Exploring an antibody interface with an EthD family reductase

The target is an EthD family reductase from Rhodococcus, and the sequence used here may be just one domain of it. The binder is an antibody Fv, made of a heavy variable domain (VH) and a light one (VL).

The target sequence is: MHTLMVLYGQPTDPDQFREYYQNTHLSIAHKLPGVRASRHSVNLAAAEGESPFIAVFEADFDSAEAMAEALSSPEGAEAVADLPNFATGGVQIVHFAAVVS

The starting antibody is: VH: EVQLVQSGAEVKKPGDSLKISCKGSGYKFTKNNIGWVRQKPGKGLEWMGIIYPIRSEARYSPSSLGQVSISVDKSISTAYLQWSSLKASDTAMYYCAREGHQISNMQLVLWYDYWGQGTLVTVSS VL: QSVLTQPPSVSAAPGQKVTISCSGSNSNTGIDSISWYQQLPETAPKLLIYENSKRASGIPDRFSGSKSGTSATLGITGLQTGDEADYYCGTYDYKLGLWVFGTGTKVTVL

The site centers on a target helix carrying Val80, Ala81, Leu83, Pro84 and Asn85. This leads into a loop with Thr88, Gly89 and Gly90, then a strand with Ile93, while Gln16 and Tyr20 lie on another helix nearby. Numbering runs sequentially along each chain, without an antibody numbering scheme. Antibody residues are marked VH or VL, and unmarked residues belong to the target.

All structures here are computed, and every effect on binding is a prediction, not a measurement. Each step makes substitutions in the baseline, the best design so far, and is compared with it.

What happens when VH arginine 59 goes to lysine and VH leucine 108 to isoleucine? The result is a large predicted loss, and the baseline stays. VH Arg59, in CDR-H2, originally rests against Thr88, while VH Leu108, in CDR-H3, covers Leu83 and Pro84. Both substitutions look mild, but lysine lacks arginine's broad, flat tip and isoleucine branches closer to the backbone. The variant cannot be placed reliably on the target, so there are no new contacts to say which change matters.

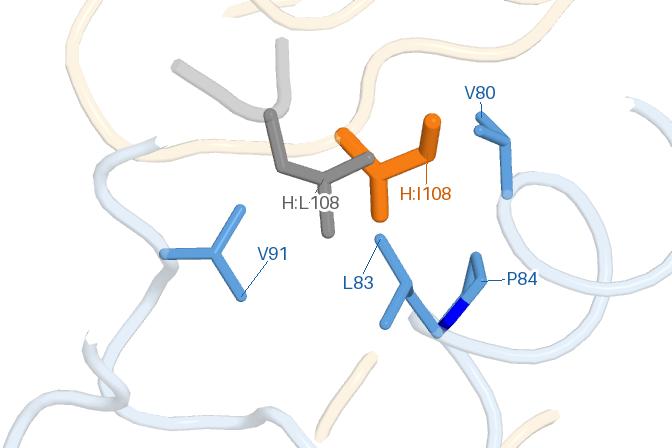
VH leucine 108 to isoleucine near Val80, Leu83, Pro84 and Val91, with the old side chain gray, the new one orange and target residues blue, as in all the close-ups. Here and below, any dashes link polar atoms that lie close in one sampled model; some don't hold up in repeat predictions, and the text doesn't count them.

How about VH tyrosine 52 to leucine, in CDR-H2? This is predicted to be tolerated, with no clear change, and is not carried forward. Leucine lies against Asn85 as the tyrosine does, suggesting that this contact needs no aromatic ring. Nearby, VH Arg55 gains a salt bridge to Glu19 but loses hydrogen bonds to Gln16 and the Asn85 backbone, and VH Asn33 loses its bond to the Pro84 backbone.

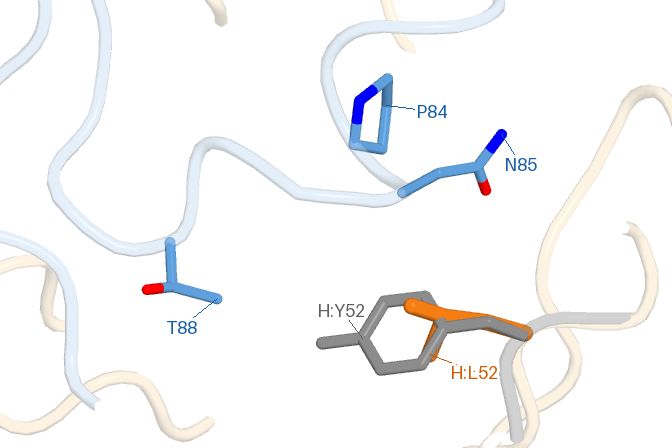
VH tyrosine 52 to leucine, beside Pro84, Asn85 and Thr88.

What comes of pairing VH arginine 55 to tyrosine with VH leucine 108 to alanine? Computed binding goes down sharply, and the pair is dropped. In the baseline, VH Arg55 reaches from CDR-H2 to lie along Gln16 and Tyr20, hydrogen bonding to Gln16 and the Asn85 backbone. Tyrosine has neither its charge nor its several hydrogen bond donors, and alanine removes most of the side chain covering Leu83 and Pro84. Either could be costly, but no dependable binding arrangement emerges to show how.

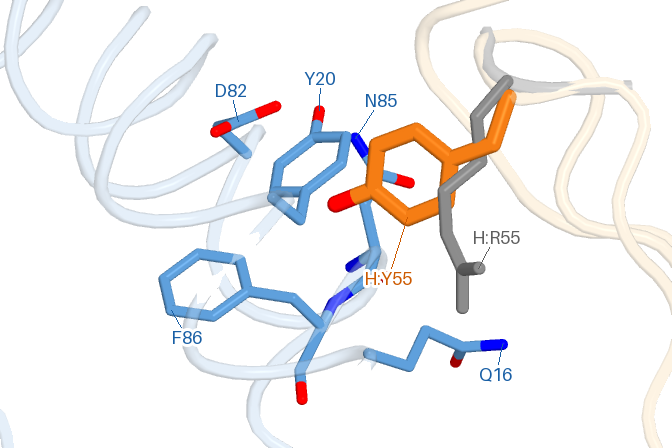
VH arginine 55 to tyrosine, with the variant laid onto the earlier pose near Gln16, Tyr20, Asp82, Asn85 and Phe86.

Over in CDR-L3, what does VL tyrosine 94 to phenylalanine do? It gives a predicted gain and becomes the new baseline. The tyrosine lies over Thr88, Gly89 and Gly90, and phenylalanine keeps only the two glycines. Glycines leave backbone exposed for a flat ring to rest on, and the hydroxyl, which had no hydrogen bond to the target, may be unnecessary. Still, the contacts alone do not explain the gain, especially as VH Leu108 also lets go of Pro84.

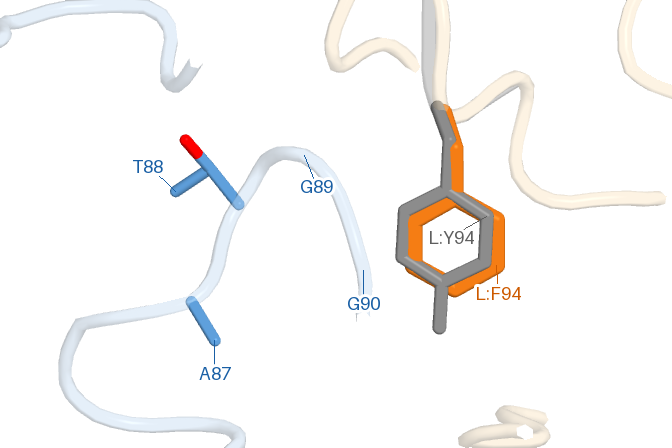
VL tyrosine 94 to phenylalanine, next to Ala87, Thr88, Gly89 and Gly90.

How does VH tyrosine 52 to tryptophan compare? Predicted affinity falls, so tyrosine stays. Tryptophan keeps the Asn85 contact, reaches Thr88 and hydrogen bonds to the Pro84 backbone, but VH Ile54 loses the contact it now makes with Tyr20. The larger ring may displace its neighbor, a reminder that extra contacts at one residue need not improve the whole interface.

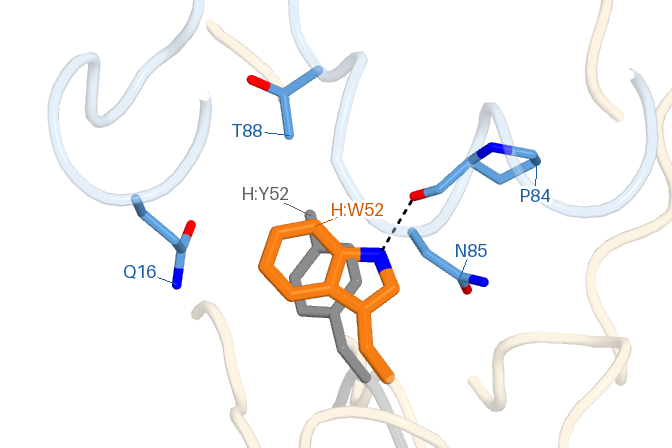
VH tyrosine 52 to tryptophan, among Gln16, Pro84, Asn85 and Thr88.

What if VH isoleucine 54 goes to glutamine and VH histidine 101 to methionine? The pair is disfavored by the calculation and set aside. In the baseline, VH Ile54 in CDR-H2 touches Tyr20 and Asn85, and VH His101 in CDR-H3 sits against Ala81 and Pro84. The variant docks differently. Its glutamine hydrogen bonds to Ser63 and meets Glu65, Ala66 and Glu69, with a backbone bond to the last, while the methionine finds Ala68 and Ser72. Losing a compact hydrophobic group or a ring could each weaken the original fit.

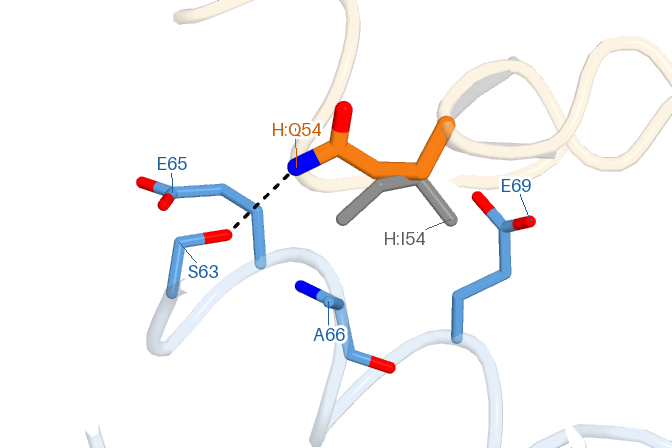
VH isoleucine 54 to glutamine, with the old binder laid onto the new pose by Ser63, Glu65, Ala66 and Glu69.

What about VH isoleucine 54 to valine together with VL tyrosine 92 to histidine? This is a predicted loss, and neither is kept. Valine, one carbon smaller, still reaches Tyr20 and Asn85. In CDR-L3, VL Tyr92 leans on Thr88 and hydrogen bonds to its backbone, whereas the shorter histidine only grazes it. VH Arg59 gains a bond to Thr12 and VH His101 reaches Val80, apparently without compensating. The lost tyrosine bond is a plausible cause, though valine may contribute.

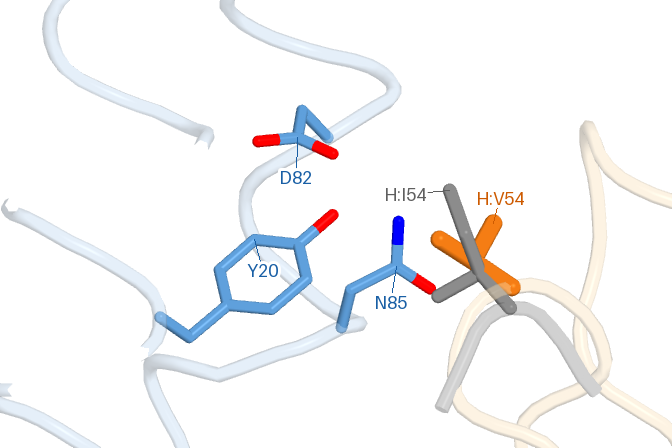
VH isoleucine 54 to valine, near Tyr20, Asp82 and Asn85.

How do VH isoleucine 103 to leucine and VL tyrosine 92 to glutamine fare? Computed binding goes down, leaving the baseline unchanged. VH Ile103, in CDR-H3, spans a hydrophobic patch of Val80, Leu83 and Ile93, and leucine misses Leu83. The glutamine makes no lasting contact with the target. The same extra contacts with Thr12 and Val80 appear, while VH Asn33 loses its bond to Pro84. Both replacements of VL Tyr92 give up the Thr88 backbone bond, which suggests it matters, although neither is tested alone.

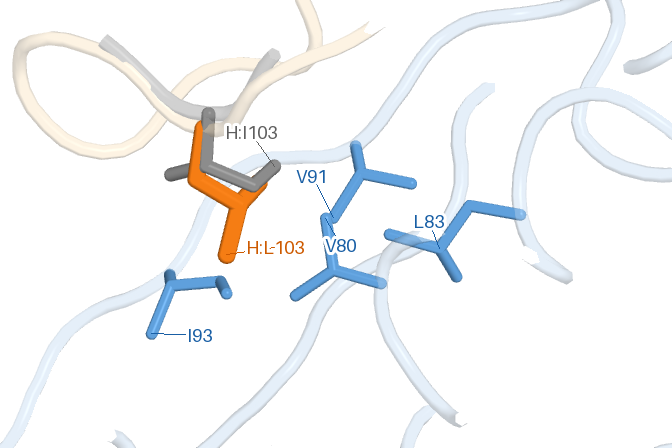
VH isoleucine 103 to leucine, against Val80, Leu83, Val91 and Ile93.

What follows from VH glutamate 57 to leucine with VH methionine 106 to phenylalanine? The combination is predicted to be damaging and is discarded. VH Glu57, in CDR-H2, only brushes Gln16, and leucine settles against Tyr20 instead. In CDR-H3, phenylalanine keeps the methionine's contact and backbone-to-backbone hydrogen bond with Ile93, and adds Val94. However, the antibody shifts. It picks up Asp82, Thr24 and Val80, but VH Ile54 leaves Tyr20 and Asn85, and VH Asn33 loses its Pro84 bond. The added hydrophobic contact seems to come at the expense of the existing fit.

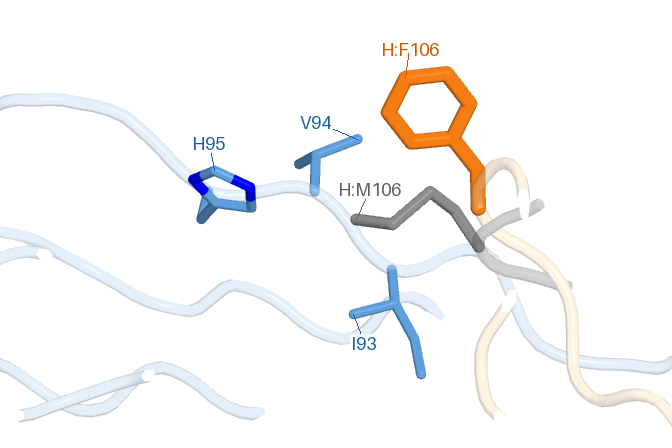
VH methionine 106 to phenylalanine, alongside Ile93, Val94 and His95.

And VH histidine 101 to tyrosine with VL glycine 97 to glutamate? Predicted affinity rises, and both join the baseline. Tyrosine keeps a ring against Ala81 and Pro84. In CDR-L3, the glycine scarcely reaches Thr12 and Thr88, but glutamate nestles against both and against Pro11. It hydrogen bonds to the two threonines and to the backbone of Thr12 and Gly89, whose hydroxyl and amide groups suit a carboxylate.

Elsewhere, VH Tyr52 reaches Thr88, VH Arg59 bonds to Thr12, and VH Leu108 forms a backbone-to-backbone bond with Val91. The glutamate network is the most visible explanation, but the two substitutions are not tested separately.

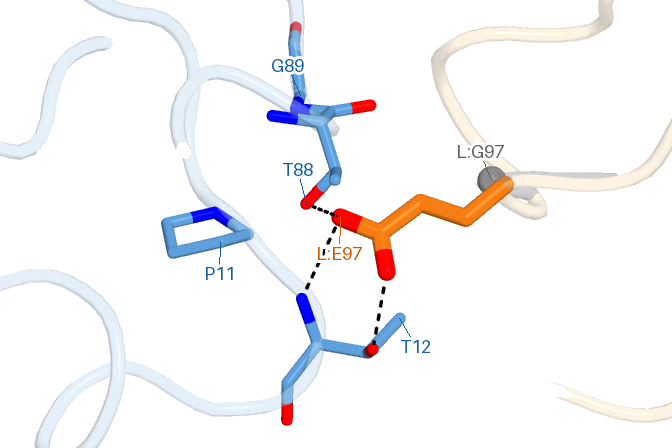
VL glycine 97 to glutamate, among Pro11, Thr12, Thr88 and Gly89.

What is the effect of VH leucine 108 to arginine on its own? The calculation disfavors it, and leucine remains. The leucine now lies against Leu83 and Val91 while bonding to the Val91 backbone. With arginine, the antibody takes a different position and this residue meets Ala77 and Val80. A long, charged side chain probably fits the hydrophobic patch poorly. The earlier losses involving isoleucine and alanine are consistent with a preference for leucine's particular shape.

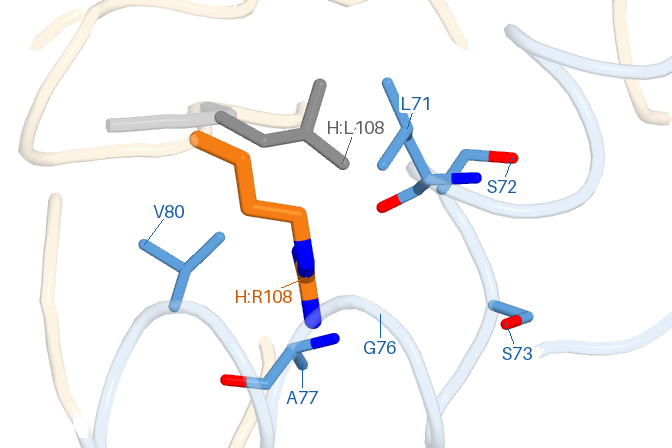
VH leucine 108 to arginine, with the old binder laid onto the new pose near Leu71, Ser72, Ser73, Gly76, Ala77 and Val80.

Where do VH leucine 110 to alanine and VL glutamate 97 to aspartate lead? They bring a large predicted loss and are not adopted. VH Leu110, in CDR-H3, rests on Pro84, while alanine holds no stable contact. The antibody docks another way, with the aspartate beside Pro74 and the glutamate's hydrogen bonds gone. Aspartate has the same charge but is one carbon shorter, so it may fail to reach those partners. Uncovering Pro84 could also be responsible.

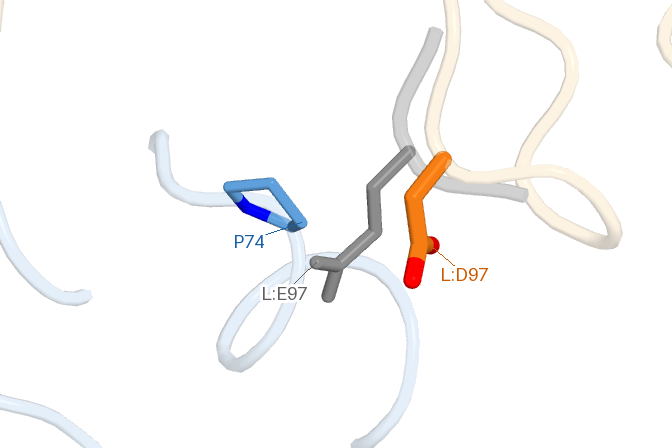
VL glutamate 97 to aspartate, with the old binder laid onto the new pose beside Pro74.

What does VH isoleucine 54 to tyrosine bring? Computed binding goes down, so isoleucine is retained. The antibody again relocates, trading this residue's contacts with Tyr20 and Asn85 for Glu65, Ala66 and Glu69, much as in the glutamine variant. The ring may be too bulky for the original space.

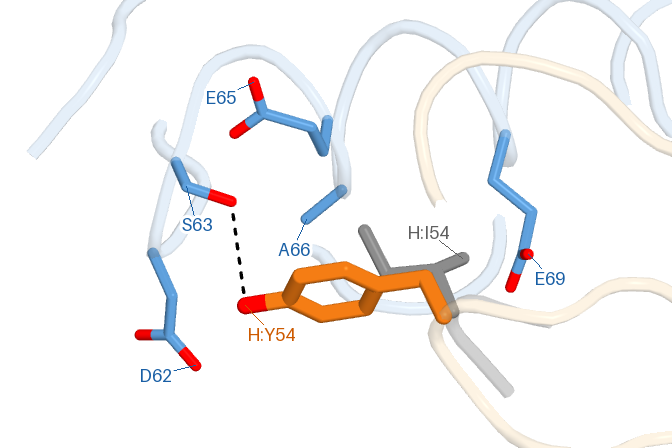
VH isoleucine 54 to tyrosine, with the old binder laid onto the new pose near Asp62, Ser63, Glu65, Ala66 and Glu69.

How does VH isoleucine 54 to leucine behave? This too is a predicted loss, and the baseline holds. Leucine touches the same Tyr20 and Asn85, so the contacts offer no explanation. With valine, glutamine and tyrosine also appearing in disfavored designs, isoleucine's size and branching may together suit this spot.

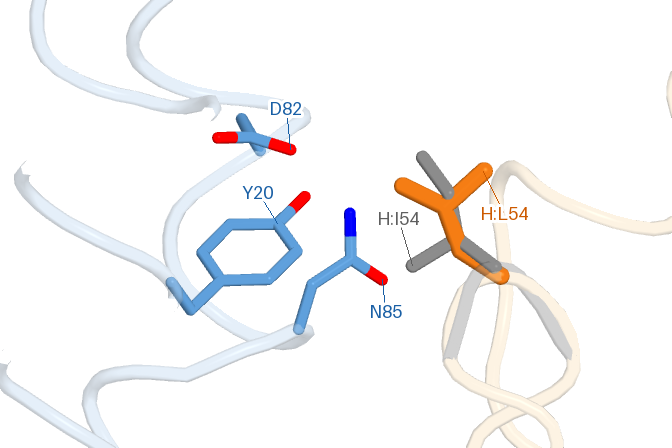
VH isoleucine 54 to leucine, by Tyr20, Asp82 and Asn85.

What happens with VH tyrosine 52 to serine and VH methionine 106 to glutamine? The pair is predicted to be advantageous and becomes the baseline. Serine replaces the ring's contacts with Asn85 and Thr88 with a hydrogen bond to Asn85, a natural partner for a small hydroxyl. Glutamine gives up the methionine's packing against Ile93 but keeps the backbone bond, which may be what counts there. VH Arg59 settles against Thr88, while VH Ile54 leaves Asn85 and VH Arg55 leaves Gln16. Neither substitution can be credited alone.

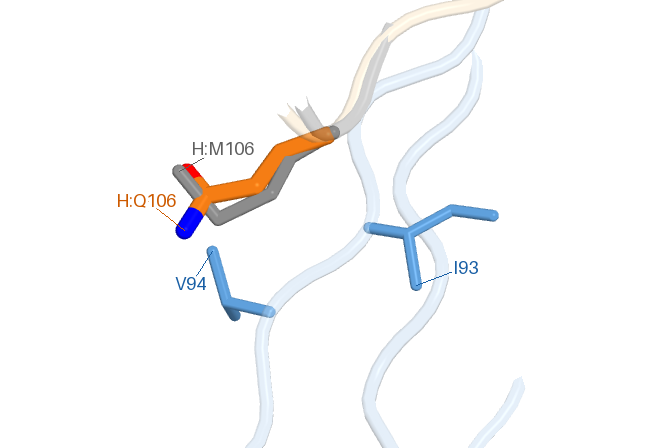
VH tyrosine 52 to serine is paired with the substitution shown here, VH methionine 106 to glutamine, beside Ile93 and Val94.

This design is the best overall, with a confidently modeled interface and a large predicted gain over the start. It carries VH Ser52, VH Tyr101, VH Gln106, VL Phe94 and VL Glu97.

Its sequence is: VH: EVQLVQSGAEVKKPGDSLKISCKGSGYKFTKNNIGWVRQKPGKGLEWMGIISPIRSEARYSPSSLGQVSISVDKSISTAYLQWSSLKASDTAMYYCAREGYQISNQQLVLWYDYWGQGTLVTVSS VL: QSVLTQPPSVSAAPGQKVTISCSGSNSNTGIDSISWYQQLPETAPKLLIYENSKRASGIPDRFSGSKSGTSATLGITGLQTGDEADYYCGTYDFKLELWVFGTGTKVTVL

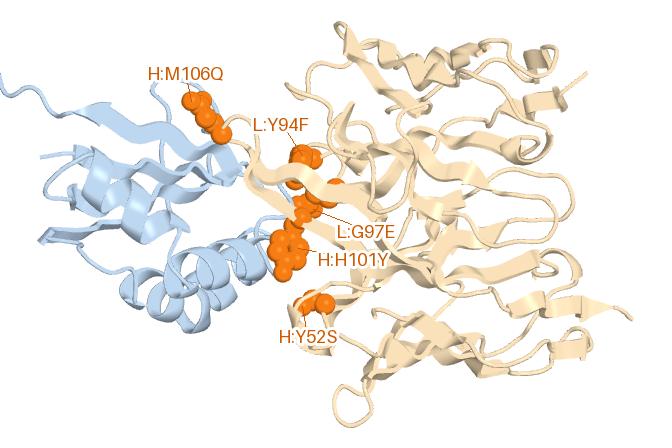
The whole final complex, with the target pale blue, the binder pale orange and side chains that differ from the start as orange spheres.

So what does this target want? The predictions favor hydrophobic cover for its helix and adjoining strand: a ring at VH 101 over Val80, Ala81 and Pro84, isoleucine at VH 103 against Val80 and Ile93, and leucine at VH 108 against Leu83 and Val91. They also favor backbone hydrogen bonds from VH 106 and VH 108 to that strand, and VH 106 can have a polar side chain.

Around Asn85, the favored design is more polar. VH Ser52 and VH Arg55 bond to Asn85, VH Asn33 to the Pro84 backbone and VH Glu57 to Gln16. At the following loop, the predictions favor VH Arg59 against Thr88, VL Tyr92 bonding to its backbone, a plain aromatic ring at VL 94 over the glycines, and a glutamate at VL 97 that bridges Thr12, Thr88 and Gly89.

The calculations argue against tryptophan at VH 52, arginine at VH 108 and replacing VH Ile54, even with leucine. On the weaker evidence of paired substitutions, they also discourage shortening VL Tyr92, VL Glu97 or VH Leu110, and replacing either VH Arg55 or VH Arg59. Added bulk or extra contacts bring no predicted benefit here when they move the antibody from its established position.